User: The target is a Salinibacter response regulator consisting of a CheY-like receiver domain.

Target sequence: MAHLKGKLQNAMQTESTSGDSAGQPALPSILFVEDDRETQFLIKEMMEGTCEVVSAGSAEEALEVLSKRFGGEPPDLFLMDIRLPGSRSGAELLHLLQDFGLAEEVPAVALTTYAGPGDREALLEEGFDEYVSKPFSREELSRAIDQVLSGASPARE

Starting nanobody: DVQLVESGGGLVQAGGSLRLSCAASGFTLSDADMYWGRQAPGKGREWVSFIMYSGGFTAYASSVKGRFTISRDNAKNTLYLQMNNLKPEDTALYYCAKLTFVNVKRIFSWGQGTQVTVSS

Co-folded model of the target and the binder:
Amino acid sequence: MAHLKGKLQNAMQTESTSGDSAGQPALPSILFVEDDRETQFLIKEMMEGTCEVVSAGSAEEALEVLSKRFGGEPPDLFLMDIRLPGSRSGAELLHLLQDFGLAEEVPAVALTTYAGPGDREALLEEGFDEYVSKPFSREELSRAIDQVLSGASPARE
Amino acid sequence: DVQLVESGGGLVQAGGSLRLSCAASGFTLSDADMYWGRQAPGKGREWVSFIMYSGGFTAYASSVKGRFTISRDNAKNTLYLQMNNLKPEDTALYYCAKLTFVNVKRIFSWGQGTQVTVSS
Repeated sequence: MAHLKGKLQNAMQTESTSGDSAGQPALPSILFVEDDRETQFLIKEMMEGTCEVVSAGSAEEALEVLSKRFGGEPPDLFLMDIRLPGSRSGAELLHLLQDFGLAEEVPAVALTTYAGPGDREALLEEGFDEYVSKPFSREELSRAIDQVLSGASPARE
Repeated sequence: DVQLVESGGGLVQAGGSLRLSCAASGFTLSDADMYWGRQAPGKGREWVSFIMYSGGFTAYASSVKGRFTISRDNAKNTLYLQMNNLKPEDTALYYCAKLTFVNVKRIFSWGQGTQVTVSS
């Protein structure tokens, strides 16, 4: 938790001094799994200067990105649309990542149209640390990301 | 009825190779995520290798990476595990498993297994 928290704080410092690149640590990385290109662009734009967002359009592409881009190491955060086209939901992808040891101590945030109290409990039981309902604002997304990177998790209620 | 029948196990000296087969029936192999797993005597079950339903992604446990290769032949509906440079630590009952998600929960269908014994 302290490692991830320190990384987020450094990213925010970096954005505040965007013209100063000397000695700045890398931004926290997000693997964003979302098939809709407009949503991919929106999230990248919302997080510009705060996080490095790497997108994948499917569960298969997400696994390939982890292998190639991250060298088999996890990102700082998973952001997953629950509904993906084809055969694998975001929850099912999270379970596979857990099997491979790629989700240990990495917060996962669900992006979902399911927003009722029972839906939240189900997502938390599947291993997500927080969720963001569609449609969402920049503030809502940033708050959820900040919450999980700071180590606060509602999963223990 | 899902049925998985493993074969190709046996006794082999350290440094040797074996190829395991898993004949699948009751489903189309290319529609399912598949695992190879193993269980050594007196130990818990561990995963060994994974192939995604699309065939576009494979993964390996760190203990076997670089030595084992998962593959499949969709025409024969058969999954394979090529095991090279075998070590005594690889001695285990090896089985294949079909992964199915039901309400996002993992449900495994297991084969009976094939014994691999690696002598030093």

Model: All structures and effects on binding here are computed predictions, not measurements.

User: Numbering each chain sequentially, what does S54V+G56K+F101P do to the nanobody?

Model: In CDR2, Ser54 has no stable contact and Gly56 only grazes target Glu64, while Phe101 in CDR3 rests against target Arg88, Glu92, His95 and Leu96. The variant is predicted to bind far worse and cannot be placed reliably. Losing the ring is a plausible cause, though the three substitutions are not separated.

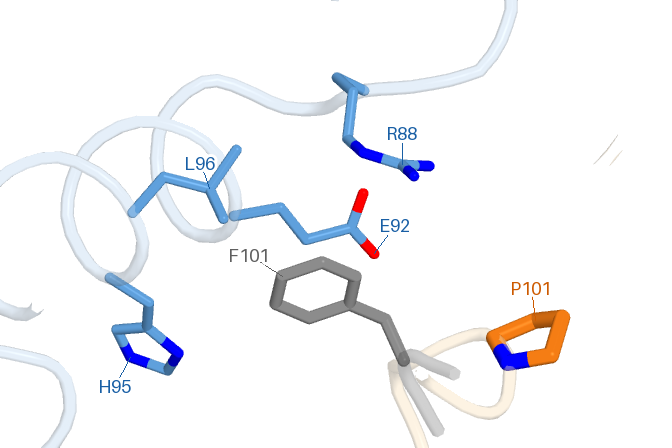
F101P overlaid on the earlier pose, with the old side chain gray, the new one orange, and target Arg88, Glu92, His95 and Leu96 blue. Here and below, any dashes link polar atoms that lie close in one sampled model; some don't hold up in repeat predictions, and the text doesn't count them.

User: What about M52L?

Model: Met52 in CDR2 lies against target Glu60 and Leu63. Predicted affinity increases, making this the new baseline. Leucine keeps both contacts and adds target Glu64, although binder Arg106 loses its packing against target Asp99. A branched, less flexible side chain may settle more readily onto this helix.

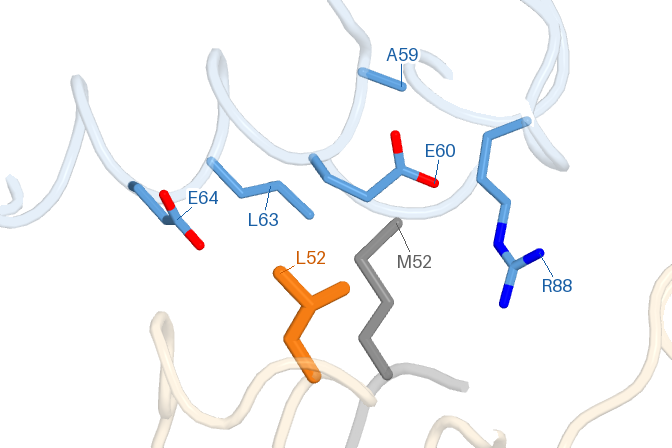
M52L beside target Glu60, Leu63 and Glu64.

User: How does F50L+Y53W+F101L fare?

Model: In the baseline, Phe50 meets target Phe100, Tyr53 meets target Glu60, and Phe101 covers target Arg88, Glu92 and Leu96. This step comes out far behind in the prediction, with no dependable binding pose. The leucines may cover too little surface, or tryptophan may crowd its site.

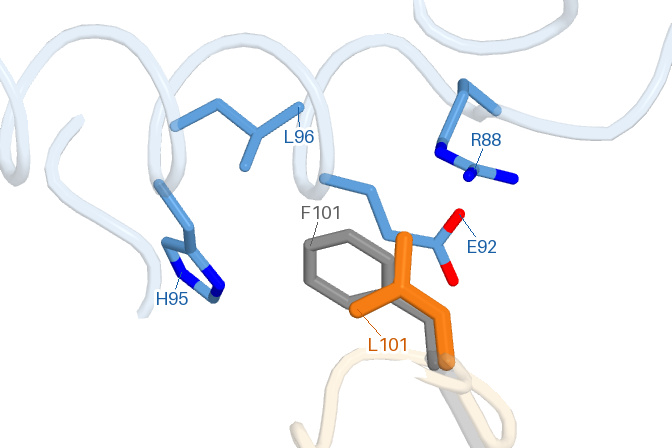
F101L overlaid on the earlier pose, near target Arg88, Glu92, His95 and Leu96.

User: And I107V?

Model: Ile107 in CDR3 makes no lasting contact with the target. Predicted affinity is essentially unchanged, so the baseline stays. Valine makes none either, but the pose shifts. Binder Phe50 gains target Leu96 and binder Tyr53 gains target Arg88, while hydrogen bonds from Ser54 to target Glu64 and from the Val104 backbone to target Glu92 disappear. These changes may cancel out.

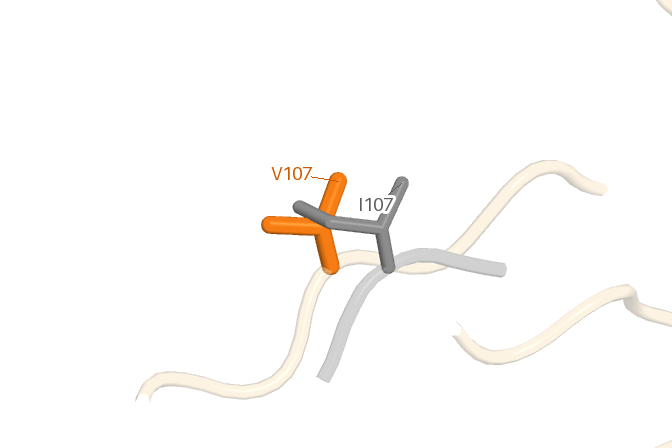
I107V, with no target residue close enough to draw.

User: What happens with S54T+K105Q+I107V?

Model: Ser54 now hydrogen-bonds to target Glu64, while neither Lys105 nor Ile107 holds a steady contact. The predicted effect is positive, and all three substitutions join the baseline. Thr54 keeps the bond and also leans on target Glu60, and Gln105 brushes target Glu126. Binder Tyr53 gains hydrogen bonds to target Glu60 and Ser87, and Phe50 reaches target Leu96. Threonine's extra methyl may help seat CDR2, but its effect cannot be separated from the others.

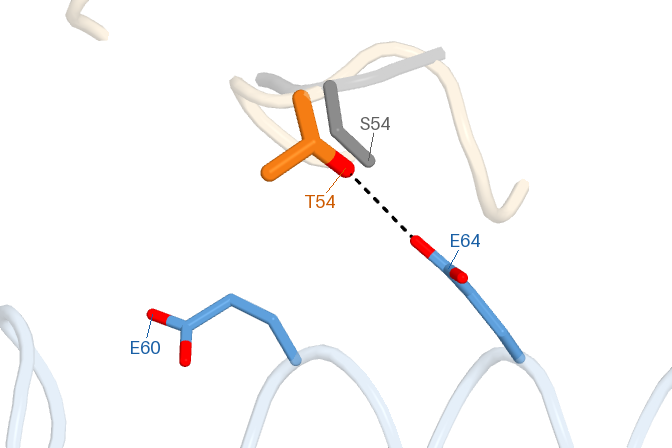
S54T with target Glu60 and Glu64.

User: What does F101Y+R106P do?

Model: Phe101 sits on target Arg88, Glu92 and Leu96. Arg106, also in CDR3, lies along target His95 and Asp99, hydrogen-bonding to the former's backbone and forming a salt bridge with the latter. By the model, this variant is far less likely to bind, and its placement is uncertain. Proline can make neither polar interaction and restricts the loop, which may explain it, though tyrosine's hydroxyl could also interfere.

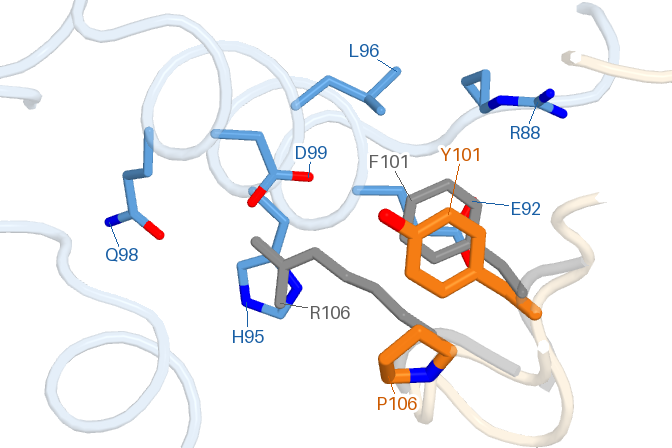
F101Y+R106P overlaid on the earlier pose, near target Arg88, Glu92, His95, Leu96 and Asp99.

User: And G56R+R106N?

Model: Gly56 skims target Glu64, and Arg106 pairs with target Asp99. Predicted affinity decreases sharply, and no reliable pose emerges. Asparagine is neutral and probably too short to replace arginine. A long side chain at 56 might also disturb the CDR2 turn, despite the acidic target residue nearby.

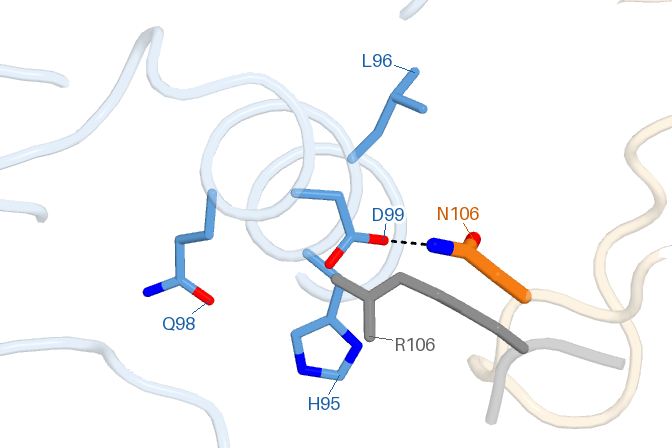
R106N with target His95, Leu96, Gln98 and Asp99.

User: What about D33A alone?

Model: Asp33 in CDR1 forms a salt bridge with Arg88 in a target loop. The variant is predicted to bind far worse, without a well-defined pose. This single substitution isolates the position: removing the carboxylate is enough, suggesting that the charge pair anchors the interface.

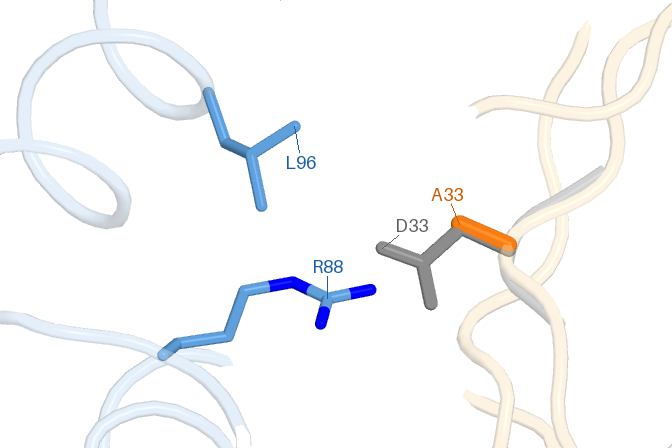
D33A overlaid on the earlier pose, near target Arg88 and Leu96.

User: How does F50Y+V104W+R106T compare?

Model: Phe50 contacts target Leu96 and Phe100. Val104 touches target Glu92 and bonds through its backbone to target His95, while Arg106 holds target His95 and Asp99. The predicted effect is strongly negative, leaving no trustworthy contacts to read. A hydroxyl in a hydrophobic patch, tryptophan's bulk and the missing salt bridge are all possible causes.

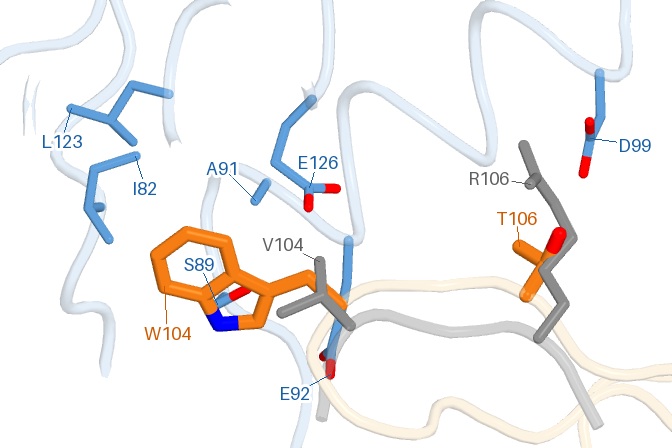
V104W+R106T with target residues including Ala91, Glu92, Asp99 and Glu126.

User: What comes of Y53N+G56S+F57M?

Model: Tyr53 hydrogen-bonds to target Glu60 and Ser87 and presses against Glu60 and Arg88. Gly56 is just within reach of target Glu64, and Phe57 covers target Leu63, Ser67 and Phe100. This step falls far behind in the prediction, with no settled pose. Removing two rings probably costs CDR2 much of its packing, though the serine may contribute.

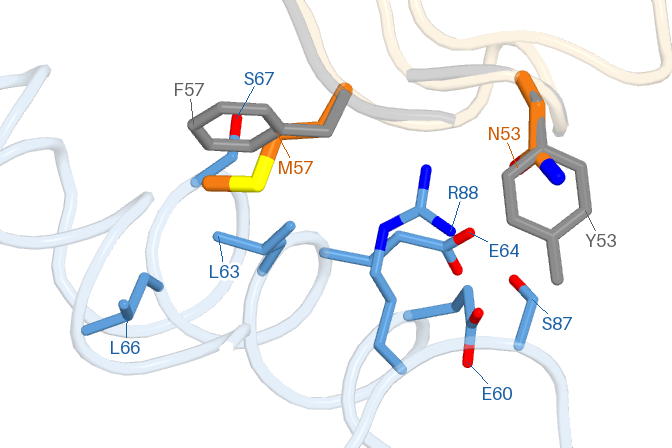
Y53N+F57M overlaid on the earlier pose, near target Glu60, Leu63, Ser67, Ser87 and Arg88.

User: And D33V+F50V+A59W?

Model: Asp33 pairs with target Arg88, while binder Phe50 and Ala59 both touch target Phe100, with Phe50 also on target Leu96. Binding is much less likely, by the model, and the pose is unresolved. Given D33A, losing the acid could suffice, so this says little about the other two substitutions.

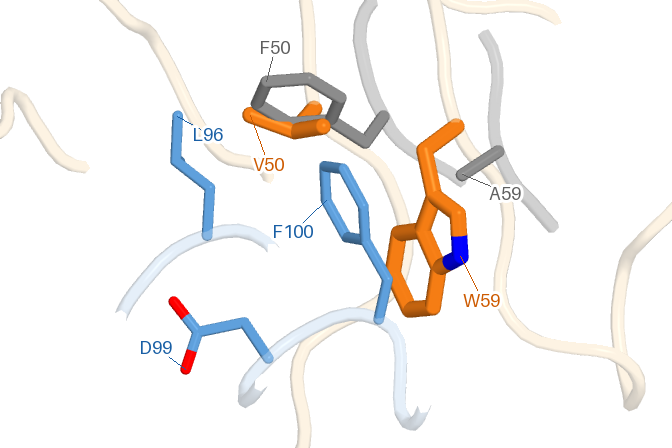
F50V+A59W with target Leu96, Asp99 and Phe100.

User: What does F50R do by itself?

Model: Phe50 in CDR2 lies on the hydrophobic pair of target Leu96 and Phe100. Predicted affinity decreases steeply, and the nanobody finds no convincing position. A charged side chain probably suits this nonpolar patch poorly, even with target Asp99 nearby.

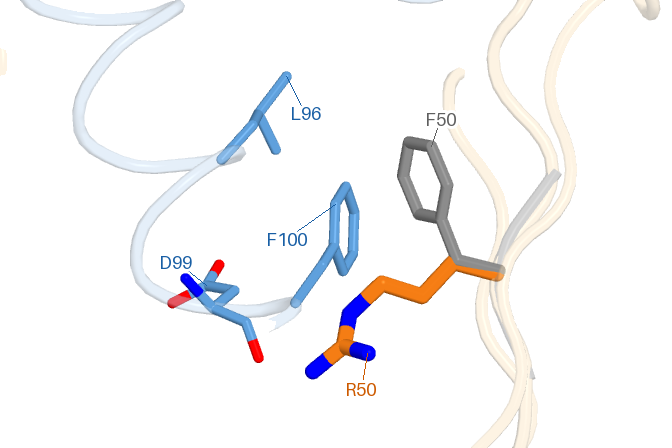
F50R overlaid on the earlier pose, near target Leu96, Asp99 and Phe100.

User: How about G56Y+F57L?

Model: Gly56 lightly contacts target Glu64, and Phe57 spans target Leu63, Ser67 and Phe100. The pair is predicted to bind much worse, with no clear pose. Leucine may not cover what the ring did, or the turn may need glycine's flexibility.

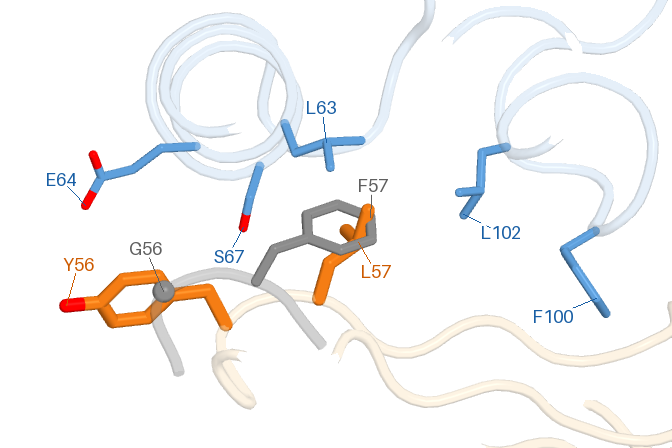
G56Y+F57L with target Leu63, Glu64, Ser67 and Phe100.

User: What happens with D33W+Y53N?

Model: Both binder residues engage target Arg88, Asp33 by charge and Tyr53 by packing, and Tyr53 also bonds to target Glu60 and Ser87. The variant comes out far behind in the prediction. Trp33 lies against target Ala59, Glu60 and Leu96 and hydrogen-bonds to Glu60, which Asn53 hardly reaches. Binder Leu52 and Phe57 pick up target Glu64 and Leu102, respectively, but Tyr35 loses its bond to target Asp99, Thr54 leaves target Glu60, and Phe57 leaves target Phe100. The new packing apparently cannot repay those losses and the missing salt bridge.

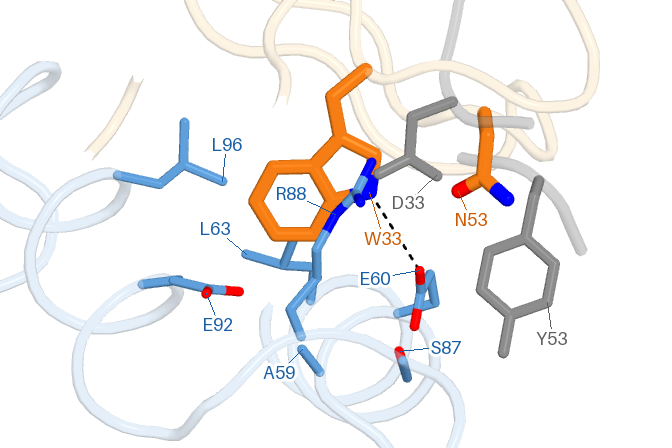
D33W+Y53N with target Ala59, Glu60, Ser87, Arg88 and Leu96.

User: And V104D?

Model: Val104 in CDR3 rests on target Glu92, with a backbone hydrogen bond to target His95. The predicted effect is about neutral, and the baseline keeps valine. Asp104 preserves the backbone bond but sits near the like charges of target Glu92 and Glu126. Framework Trp47 gains a bond to the backbone of target Asp99, while Tyr53 loses its bond to target Ser87 and Phe101 leaves target Arg88. The tolerance suggests that the backbone matters more here than valine's packing.

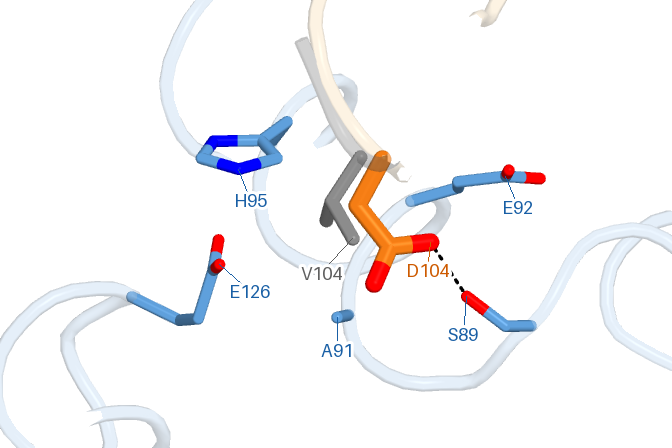
V104D with target Glu92, His95 and Glu126.

User: What does F57Y+V104A do?

Model: Phe57 contacts target Leu63, Ser67 and Phe100, and Val104 contacts target Glu92 and His95. This variant is predicted to bind better and becomes the baseline. Tyr57 retains all three partners, and Ala104 keeps the backbone bond to His95 while releasing Glu92. Binder Phe101 gains target His95, although hydrogen bonds from Tyr53 to target Ser87 and Thr54 to target Glu64 are lost. Alanine may let CDR3 settle closer, but the contacts do not clearly explain the gain or which substitution supplies it.

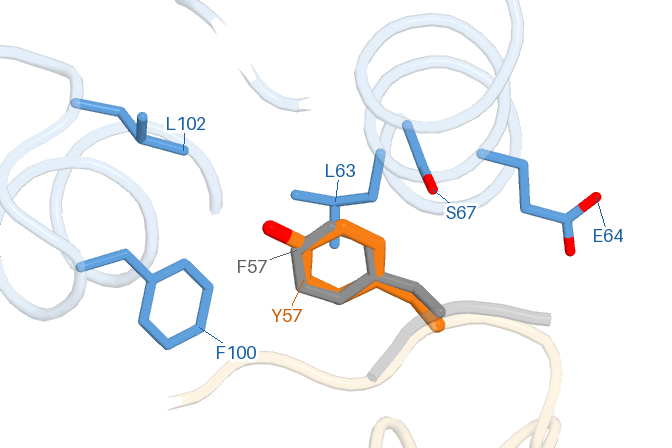
F57Y with target Leu63, Ser67 and Phe100.

User: Which design is best overall, and what does this target want from a binder?

Model: The best carries M52L+S54T+F57Y+V104A+K105Q+I107V: DVQLVESGGGLVQAGGSLRLSCAASGFTLSDADMYWGRQAPGKGREWVSFILYTGGYTAYASSVKGRFTISRDNAKNTLYLQMNNLKPEDTALYYCAKLTFVNAQRVFSWGQGTQVTVSS

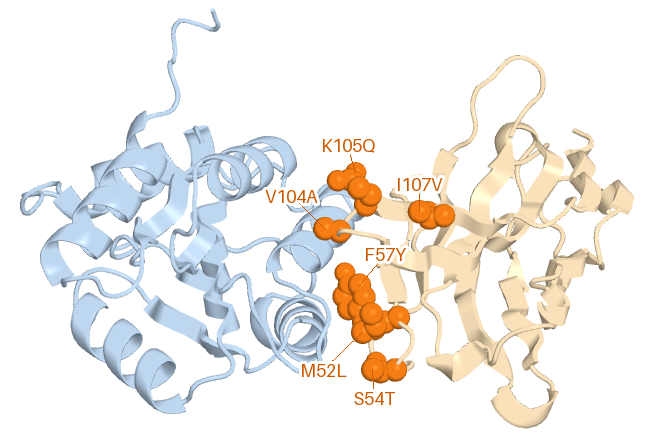
The whole final complex, with the target pale blue, the binder pale orange and side chains that differ from the start as orange spheres.

It is predicted to bind far better than the starting nanobody, with moderate confidence in the interface.

The predictions favor a hydrophobic center flanked by two salt bridges. On the binder, that means phenylalanine at 50 against target Leu96 and Phe100, an aromatic ring at 57 over target Leu63 and Phe100, and phenylalanine at 101 across target Arg88, Glu92, His95 and Leu96. Aspartate at 33 pairs with target Arg88, and arginine at 106 with target Asp99. Single substitutions support positions 33 and 50, whereas the case for 57, 101 and 106 rests on combined steps.

Around target Glu60, the favored binder residues are Leu52, Tyr53 and Thr54. Binder Tyr35, Trp47 and Ala59 also surround target Phe100, though none is tested alone. Position 104 binds through its backbone and accepts small side chains.

The predictions argue against removing either salt bridge or putting a charge at 50 and, less certainly, against shrinking the aromatic residues, adding proline to CDR3 or enlarging binder Gly56.